The target is a PRD domain-containing protein from Lactobacillaceae, and the sequence here may be just one domain of it. Its site is mostly helical, with a patch of leucine, methionine and tyrosine side chains bordered by both acidic and basic residues.

Target sequence: MKITKLIAGIVDIVQYQYGLTLDVESFNYTRFIGHLRAFMVQRLSNAHPYGAELDGELLALMEQKYPQAAVTVTRIDNFLQTKMGWTLNPDDRVYLILHVWRVTHRQEQ

Starting minibinder, 63 residues: PITLPRRRARSLIDSFVRRQQARVIRAALNANDAGSEANRRRMQAQLDHVADARRELEEALLQ

In silico complex, binder last:
């Protein structure tokens, strides 16, 4: 199963993009990993790709609000496309932006 | 001007949440172990993640 390797790659991307080391014992890190597992399990258990055409307006608002998280999610999208052939739709990107922002800005350090 | 973006943002958040909830429910109904306690727990955990995303989006866009 590739989920553990995918999650590790995503964590590396986040840490590299932000220039930080996530605290693996923190609540926010554990929550982030849980969200990533849920995301991966749903994608792996679903035969359907994604919505055929989604309005990207929510994504644009989130990219404007959290530009560094958005860049990070673009790198995550490229990584997942390379590893799994996945193309993230706008909703998937919004979901990931939220979780990347949370894990990088809600750590109690 | 703030009321128009706020009203549109709320509509976008509502639509996103409905789409994610529908995805979660459909995935649970189509699971190989549909009807199992494990499947029900996974579905509920996913719905909790959607509720969390709603709160984050509301905080980010409706402040």
């Amino acid at each position: 199963m590739k989920i553990t390797k995918l999650i590790a790659g995503i964590v590396d991307i986040v840490q590299y993009q932000y220039g930080l080391t996530l605290d693996v014992e923190s609540f926010n890190y554990t929550r982030f990993i849980g969200h990533l597992r849920a995301f991966m399990v749903q994608r792996l258990s679903n035969a359907h790709p994604y919505g055929a055409e989604l309005d990207g307006e929510l994504l644009a608002l989130m990219e404007q609000k959290y530009p560094q998280a958005a860049v990070t999610v673009t790198r995550i999208d490229n990584f997942l496309q390379t590893k799994m052939g996945w193309t993230l739709n706008p909703d998937d990107r919004v979901y990931l932006i939220l979780h990347v922002w949370r894990v990088t800005h809600r750590q109690e350090q | 001007p703030i009321t128009l973006p706020r009203r549109r943002a709320r509509s976008l958040i509502d639509s996103f949440v409905r789409r994610q909830q529908a995805r979660v429910i459909r995935a649970a109904l189509n699971a190989n172990d549909a009807g199992s306690e494990a499947n029900r727990r996974r579905m509920q955990a996913q719905l909790d993640h959607v509720a969390d995303a709603r709160r984050e989006l509301e905080e980010a866009l409706l402040q």

Nothing was measured at the bench: every structure and outcome below is a computed prediction.

The starting binder met the target with two helices. Helix 1 laid Leu12 and Phe16 against the target's Leu58 and paired its arginines with the target's Glu57, Asp91 and Asp92. Helix 2 placed leucines against the target's Met62 and acidic side chains near its Arg31, Arg102 and Arg106. Each trial made one mutation in the baseline, meaning the best design up to that point.

Trial 1 was E56Q in helix 2, where the binder's Glu56 lay against the target's Arg102 and formed salt bridges with it and Arg106. The mutation was predicted to boost binding and entered the baseline. Gln56 gave up those bridges but rested on the target's Leu98 and Arg102. Elsewhere, the binder's Ala53 met the target's Tyr95, and its Asp52 lost a bridge to Arg102. Closer packing may have outweighed the lost charge pairs in this particular background.

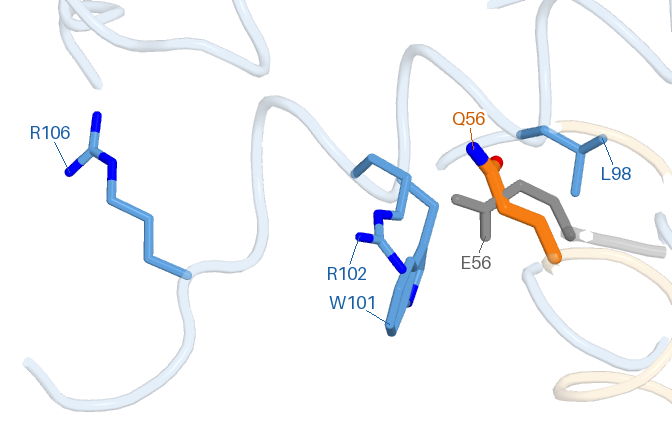
E56Q, with the old side chain in gray, the new one in orange, and the target's Leu98, Trp101, Arg102 and Arg106 in blue. Throughout, dashed lines are the polar contacts of just the one model drawn; the description keeps to bonds found in a majority of the models.

Trial 2, A60W, changed a helix 2 alanine that sat against the target's Met62, Lys65 and Tyr66 and made a backbone hydrogen bond to Lys65. The modelled interaction got much weaker. Trp60 reached the target's Tyr66 and Trp101 but lost the Met62 and Lys65 contacts, hydrogen bond included. The indole was probably too bulky to let this end of the helix sit as close as a methyl group had.

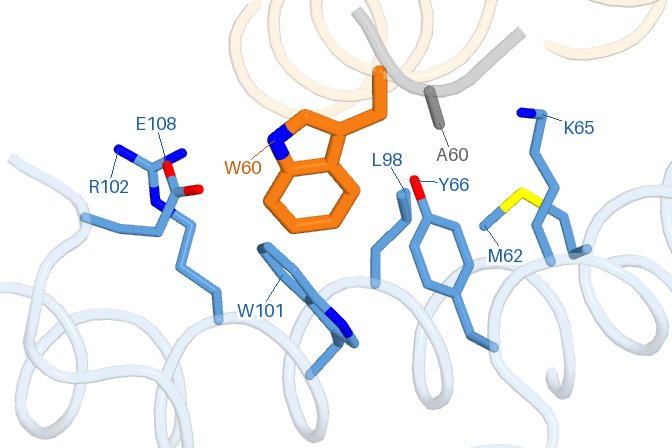
A60W among the target's Met62, Lys65, Tyr66 and Trp101.

In trial 3, I2Y replaced a loop residue near the binder's N-terminus that had no lasting contact with the target. This was computed to be unfavorable. Tyr2 found no steady partner either, and although the binder's Asp52 regained its bridge to the target's Arg102, the contacts did not explain the decline.

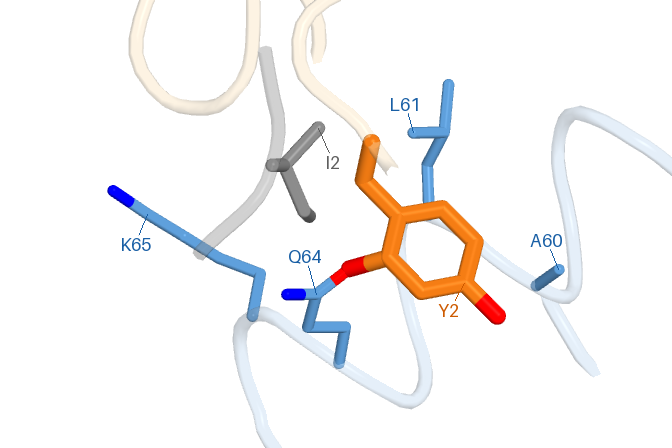
I2Y with the target's Ala60, Leu61, Gln64 and Lys65.

Trial 4 made L12M in helix 1, where the leucine rested on the target's Glu57 and Leu58. The variant was a poorer predicted binder. Met12 kept those neighbors and also reached the target's Leu61, so touching more of the target was not enough. Branched leucine may fit this spot better, and a flexible methionine generally costs more entropy to hold in place.

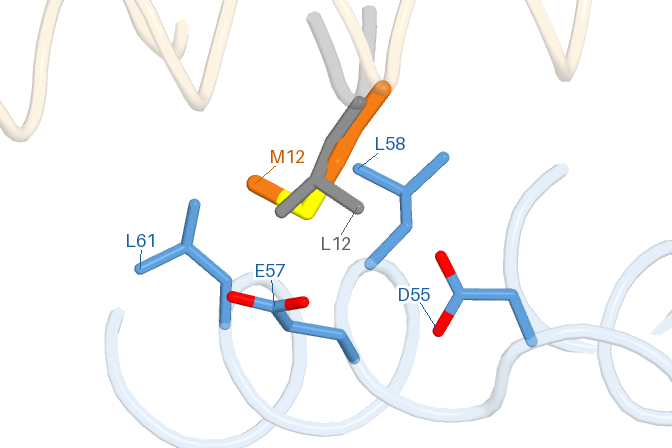
L12M beside the target's Asp55, Glu57, Leu58 and Leu61.

Trial 5, R19E, reversed the charge of a helix 1 arginine that lay against the target's Leu54 and formed a salt bridge with its Asp91. It was predicted to diminish binding sharply. Glu19 lost both interactions and only grazed Asp91. The likely reason was that an attraction had been replaced by repulsion between carboxylates.

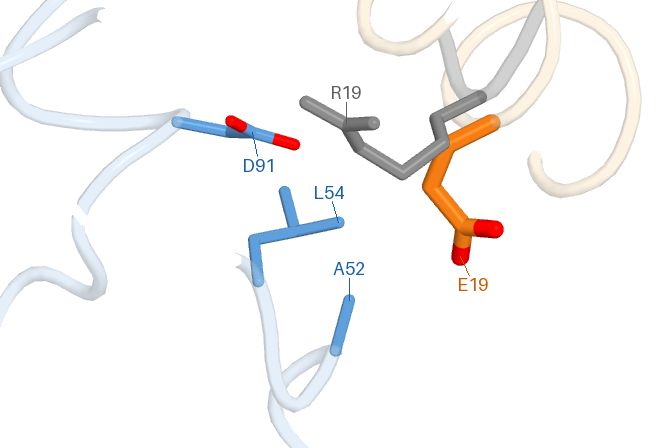
R19E near the target's Ala52, Leu54 and Asp91.

Trial 6 was A9K, at a helix 1 alanine with no consistent target contact. The modelled interaction got stronger, and Lys9 joined Gln56 in the baseline. The lysine itself only brushed the target's Leu61. However, the binder's Ile2 now settled on the target's Ala60 and made a backbone hydrogen bond to its Gln64. The binder's Arg19 also gained a bridge to the target's Glu53, while its Ala53 left Tyr95. The benefit may therefore have been indirect, through a better seated N-terminal loop.

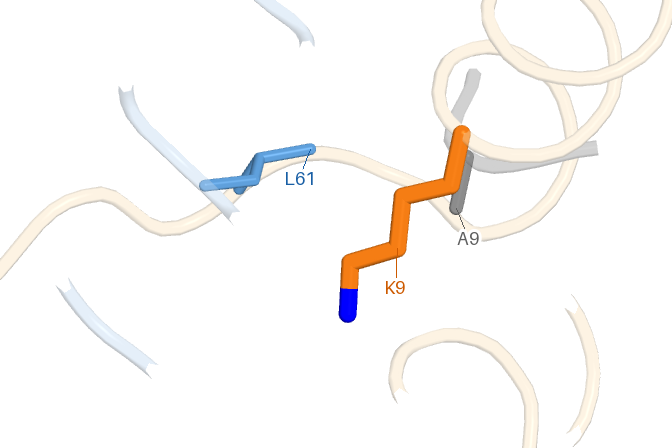
A9K next to the target's Leu61.

In trial 7, R8E put an acid in place of the helix 1 arginine that paired with the target's Glu57. Predicted binding was essentially unchanged, so the baseline kept Arg8. Glu8 had no steady partner and the binder's Arg19 lost its bridge to the target's Glu53, while the binder's Ala60 gained contact with the target's Met62. The charge pair with Glu57 appeared dispensable here, as salt bridges exposed to water often are.

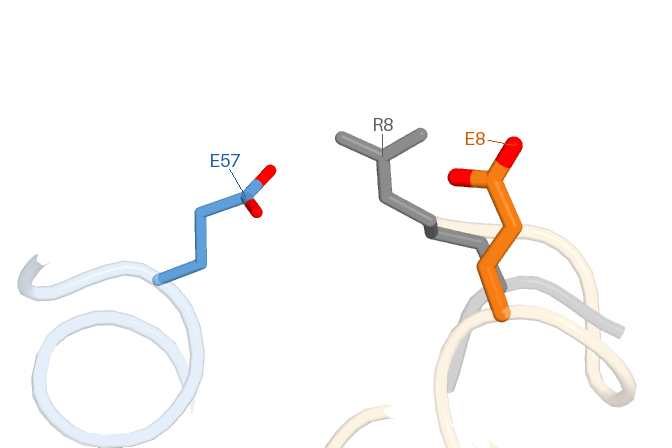
R8E and the target's Glu57.

Trial 8, Q56E, restored the original glutamate at a position where glutamine now only skimmed the target's Leu98, His99 and Arg102. The mutation was computed to be about neutral, and Gln56 stayed. Glu56 lay against Arg102 and formed a salt bridge with it again. Taken with trial 1, this suggested that glutamine's advantage depended on the surrounding sequence and pose.

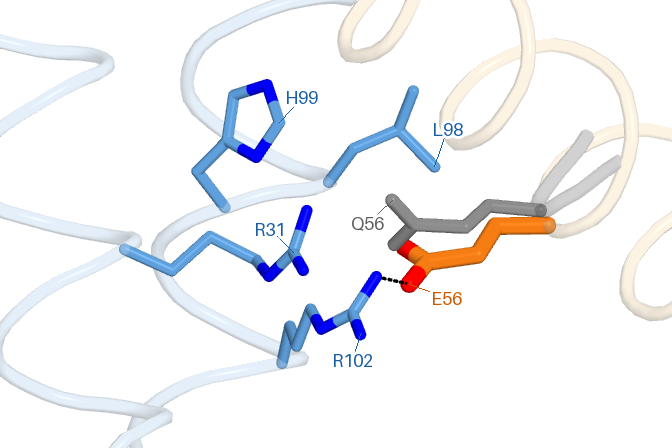
Q56E with the target's Arg31, Leu98, His99 and Arg102.

Trial 9 made L12E, at the binder leucine seated on the target's Glu57 and Leu58. This was expected to hurt badly. The variant could not be placed reliably on the target, so there were no new contacts to read. A carboxylate would plausibly be repelled by Glu57 and make a poor partner for the nonpolar Leu58.

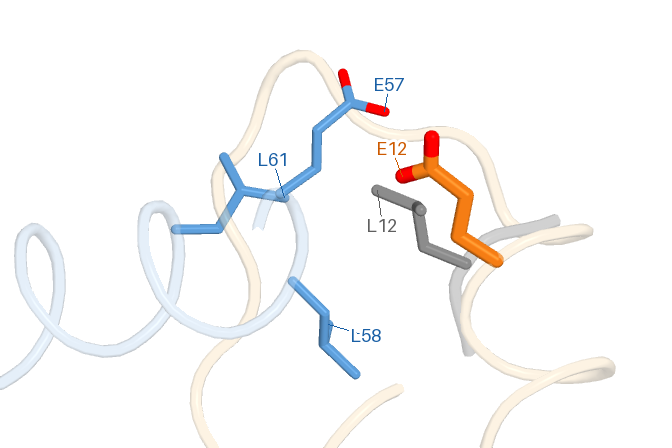
L12E, laid onto the earlier design's pose, with the target's Glu57, Leu58 and Leu61.

Trial 10 was F16G in helix 1, where the phenyl ring contacted the target's Leu58, Asp91 and Val94. The result was a far poorer predicted binder, again without a trustworthy bound arrangement. Removing the ring probably emptied a central hydrophobic contact, and glycine may also have loosened the helix.

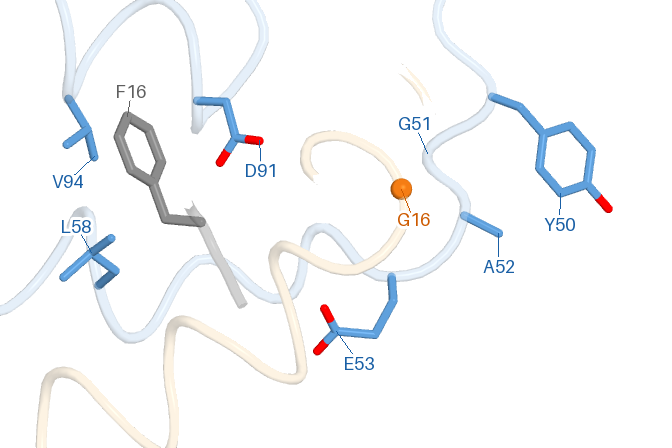
F16G, superimposed on the earlier design's pose, with target residues including Leu58, Asp91 and Val94.

In trial 11, L61I changed the binder's Leu61, a helix 2 residue touching the target's own Leu61 and Met62. The modelled interaction stayed about as strong, and the mutation was not kept. Ile61 held on to the target's Leu61 but not Met62. The binder's Gln20 and Ala53 gained contact with the target's Tyr95, and its Gln56 with Leu98. Meanwhile its His49 left the target's His35, and its Ala60 lost the hydrogen bond to Lys65. These gains and losses may have roughly cancelled.

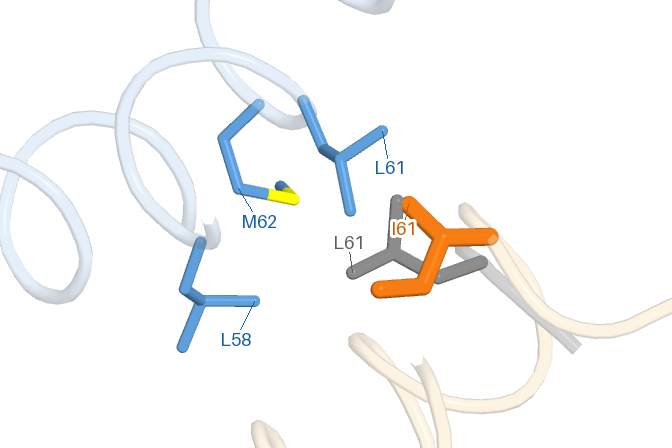
The binder's L61I facing the target's Leu58, Leu61 and Met62.

Trial 12, R8N, swapped the binder arginine that bridged to the target's Glu57 for a short, neutral amide. It was predicted to diminish binding. Asn8 made no lasting contact, and the binder's Arg19 lost its bridge to the target's Glu53. Since R8E had shed the same interactions without a penalty, those losses alone could not account for the result. One possibility was asparagine's low helix propensity compared with arginine or glutamate.

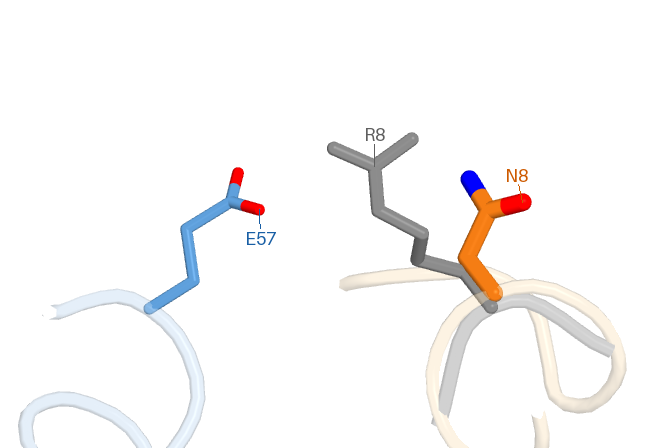
R8N and the target's Glu57.

Trial 13 was Q63E at the binder's C-terminus, where the glutamine had no stable contact with the target. It was expected neither to help nor to hurt, and the baseline stood. Glu63 was equally unengaged, which probably left the added charge with little to act on.

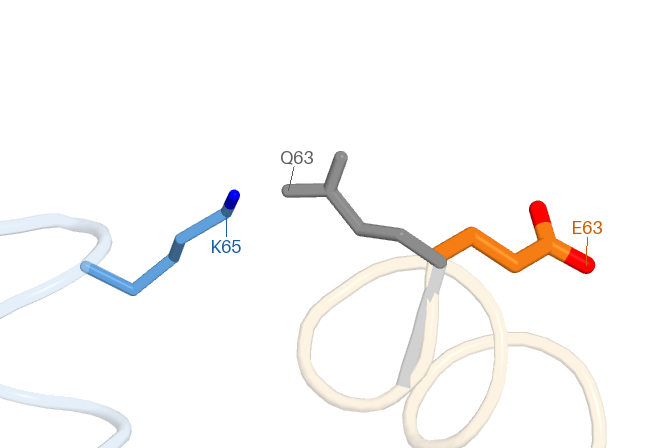
Q63E with the target's Lys65.

In trial 14, R19M replaced the binder arginine that now bridged to the target's Glu53 and Asp91. The mutation was computed to be unfavorable. Met19 lay against the target's Gly51 instead, and the binder's Gln20 lost its hydrogen bond to Asp91. The two variants at this position fit a preference for positive charge: removing it was costly, and reversing it, on an earlier baseline, was very costly.

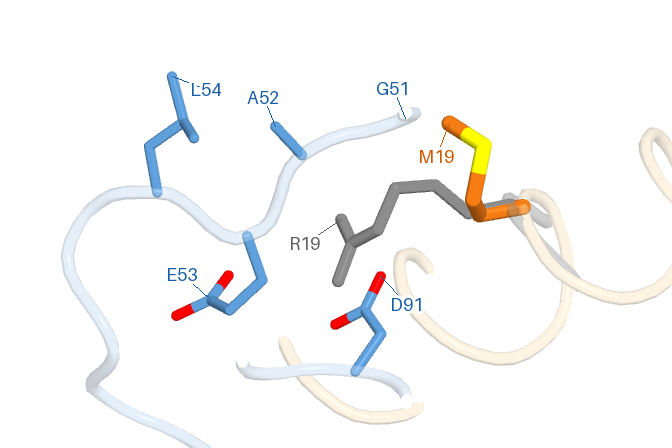
R19M among the target's Gly51, Ala52, Glu53, Leu54 and Asp91.

Trial 15 made N32P in a binder loop, at an asparagine with no steady hold on the target. Predicted binding hardly moved, and Asn32 was retained. Pro32 also stayed off the interface. The binder's Arg8 gained a bridge to the target's Asp55 and its Asp52 a hydrogen bond to His35, while its Arg19 lost Glu53. The loop apparently tolerated proline's restricted backbone without profiting from it.

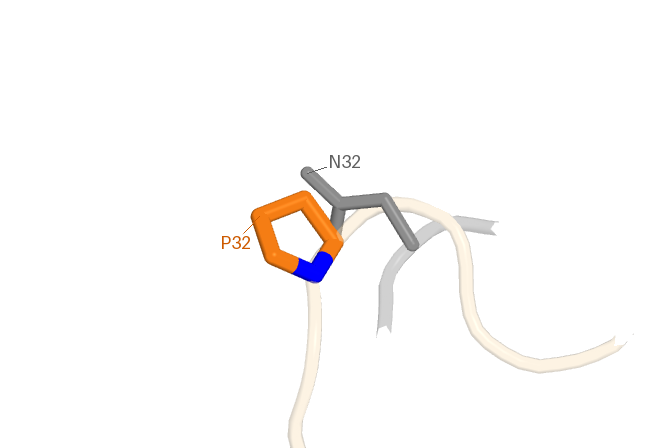
N32P, with no target residue close enough to be drawn.

Trial 16 was H49D in helix 2, where the histidine leaned on the target's His35. The modelled interaction got much stronger, and the mutation entered the baseline. Asp49 formed salt bridges with the target's Arg31 and Arg102, hydrogen bonded to its Tyr95 and His99, and nestled against Arg31 and Tyr95. Backbone hydrogen bonds also linked the binder's Asp49 and Val50 to Tyr95. On helix 1, Gln20 gained contact with that tyrosine and Arg8 bridged to the target's Asp55. The binder's Arg19 lost Glu53, but its Arg23 no longer sat near the like-charged target Arg43. A compact carboxylate probably suited this cluster of positive charges and hydrogen bond donors far better than a largely neutral histidine.

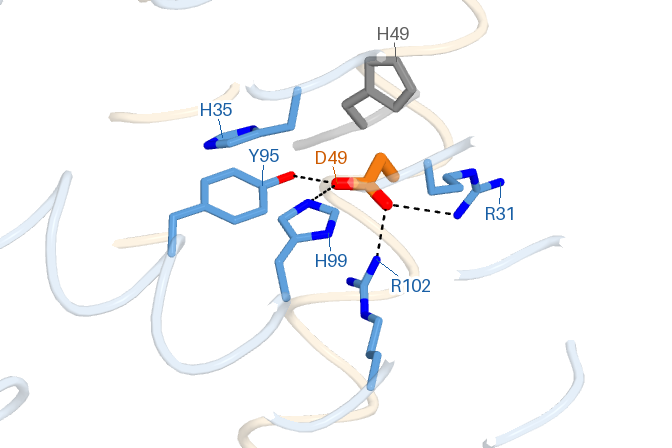
H49D surrounded by the target's Arg31, His35, Tyr95, His99 and Arg102.

The best design of the series carried A9K, H49D and E56Q. It was a far better predicted binder than the start, and its interface was modelled with confidence.

Final sequence: PITLPRRRKRSLIDSFVRRQQARVIRAALNANDAGSEANRRRMQAQLDDVADARRQLEEALLQ

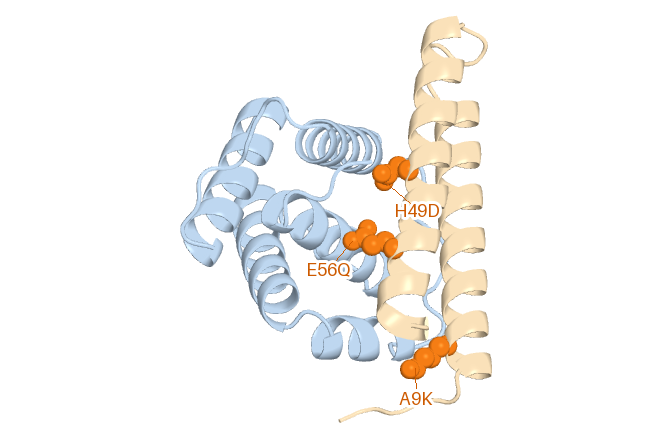
The whole final complex, with the target in pale blue, the binder in pale orange and the side chains that differ from the start as orange spheres.

For this target, the predictions favored a hydrophobic center with matched charges on either side. On binder helix 1, that meant leucine at position 12 and phenylalanine at 16 over the target's Leu58, plus arginine at 19 facing its Asp91. On helix 2, the clearest preference was for aspartate at 49, among the target's Arg31, Tyr95, His99 and Arg102. A small residue suited binder position 60, while 61 accepted leucine or isoleucine. Lysine at 9 was favored, perhaps indirectly, and glutamine's edge over glutamate at 56 depended on context. Binder positions 32 and 63 tolerated the mutations tried.

The predictions argued most strongly against an acid at binder position 12 or 19, glycine at 16 and tryptophan at 60. They also disfavored methionine at 12 or 19, asparagine at 8 and tyrosine at 2.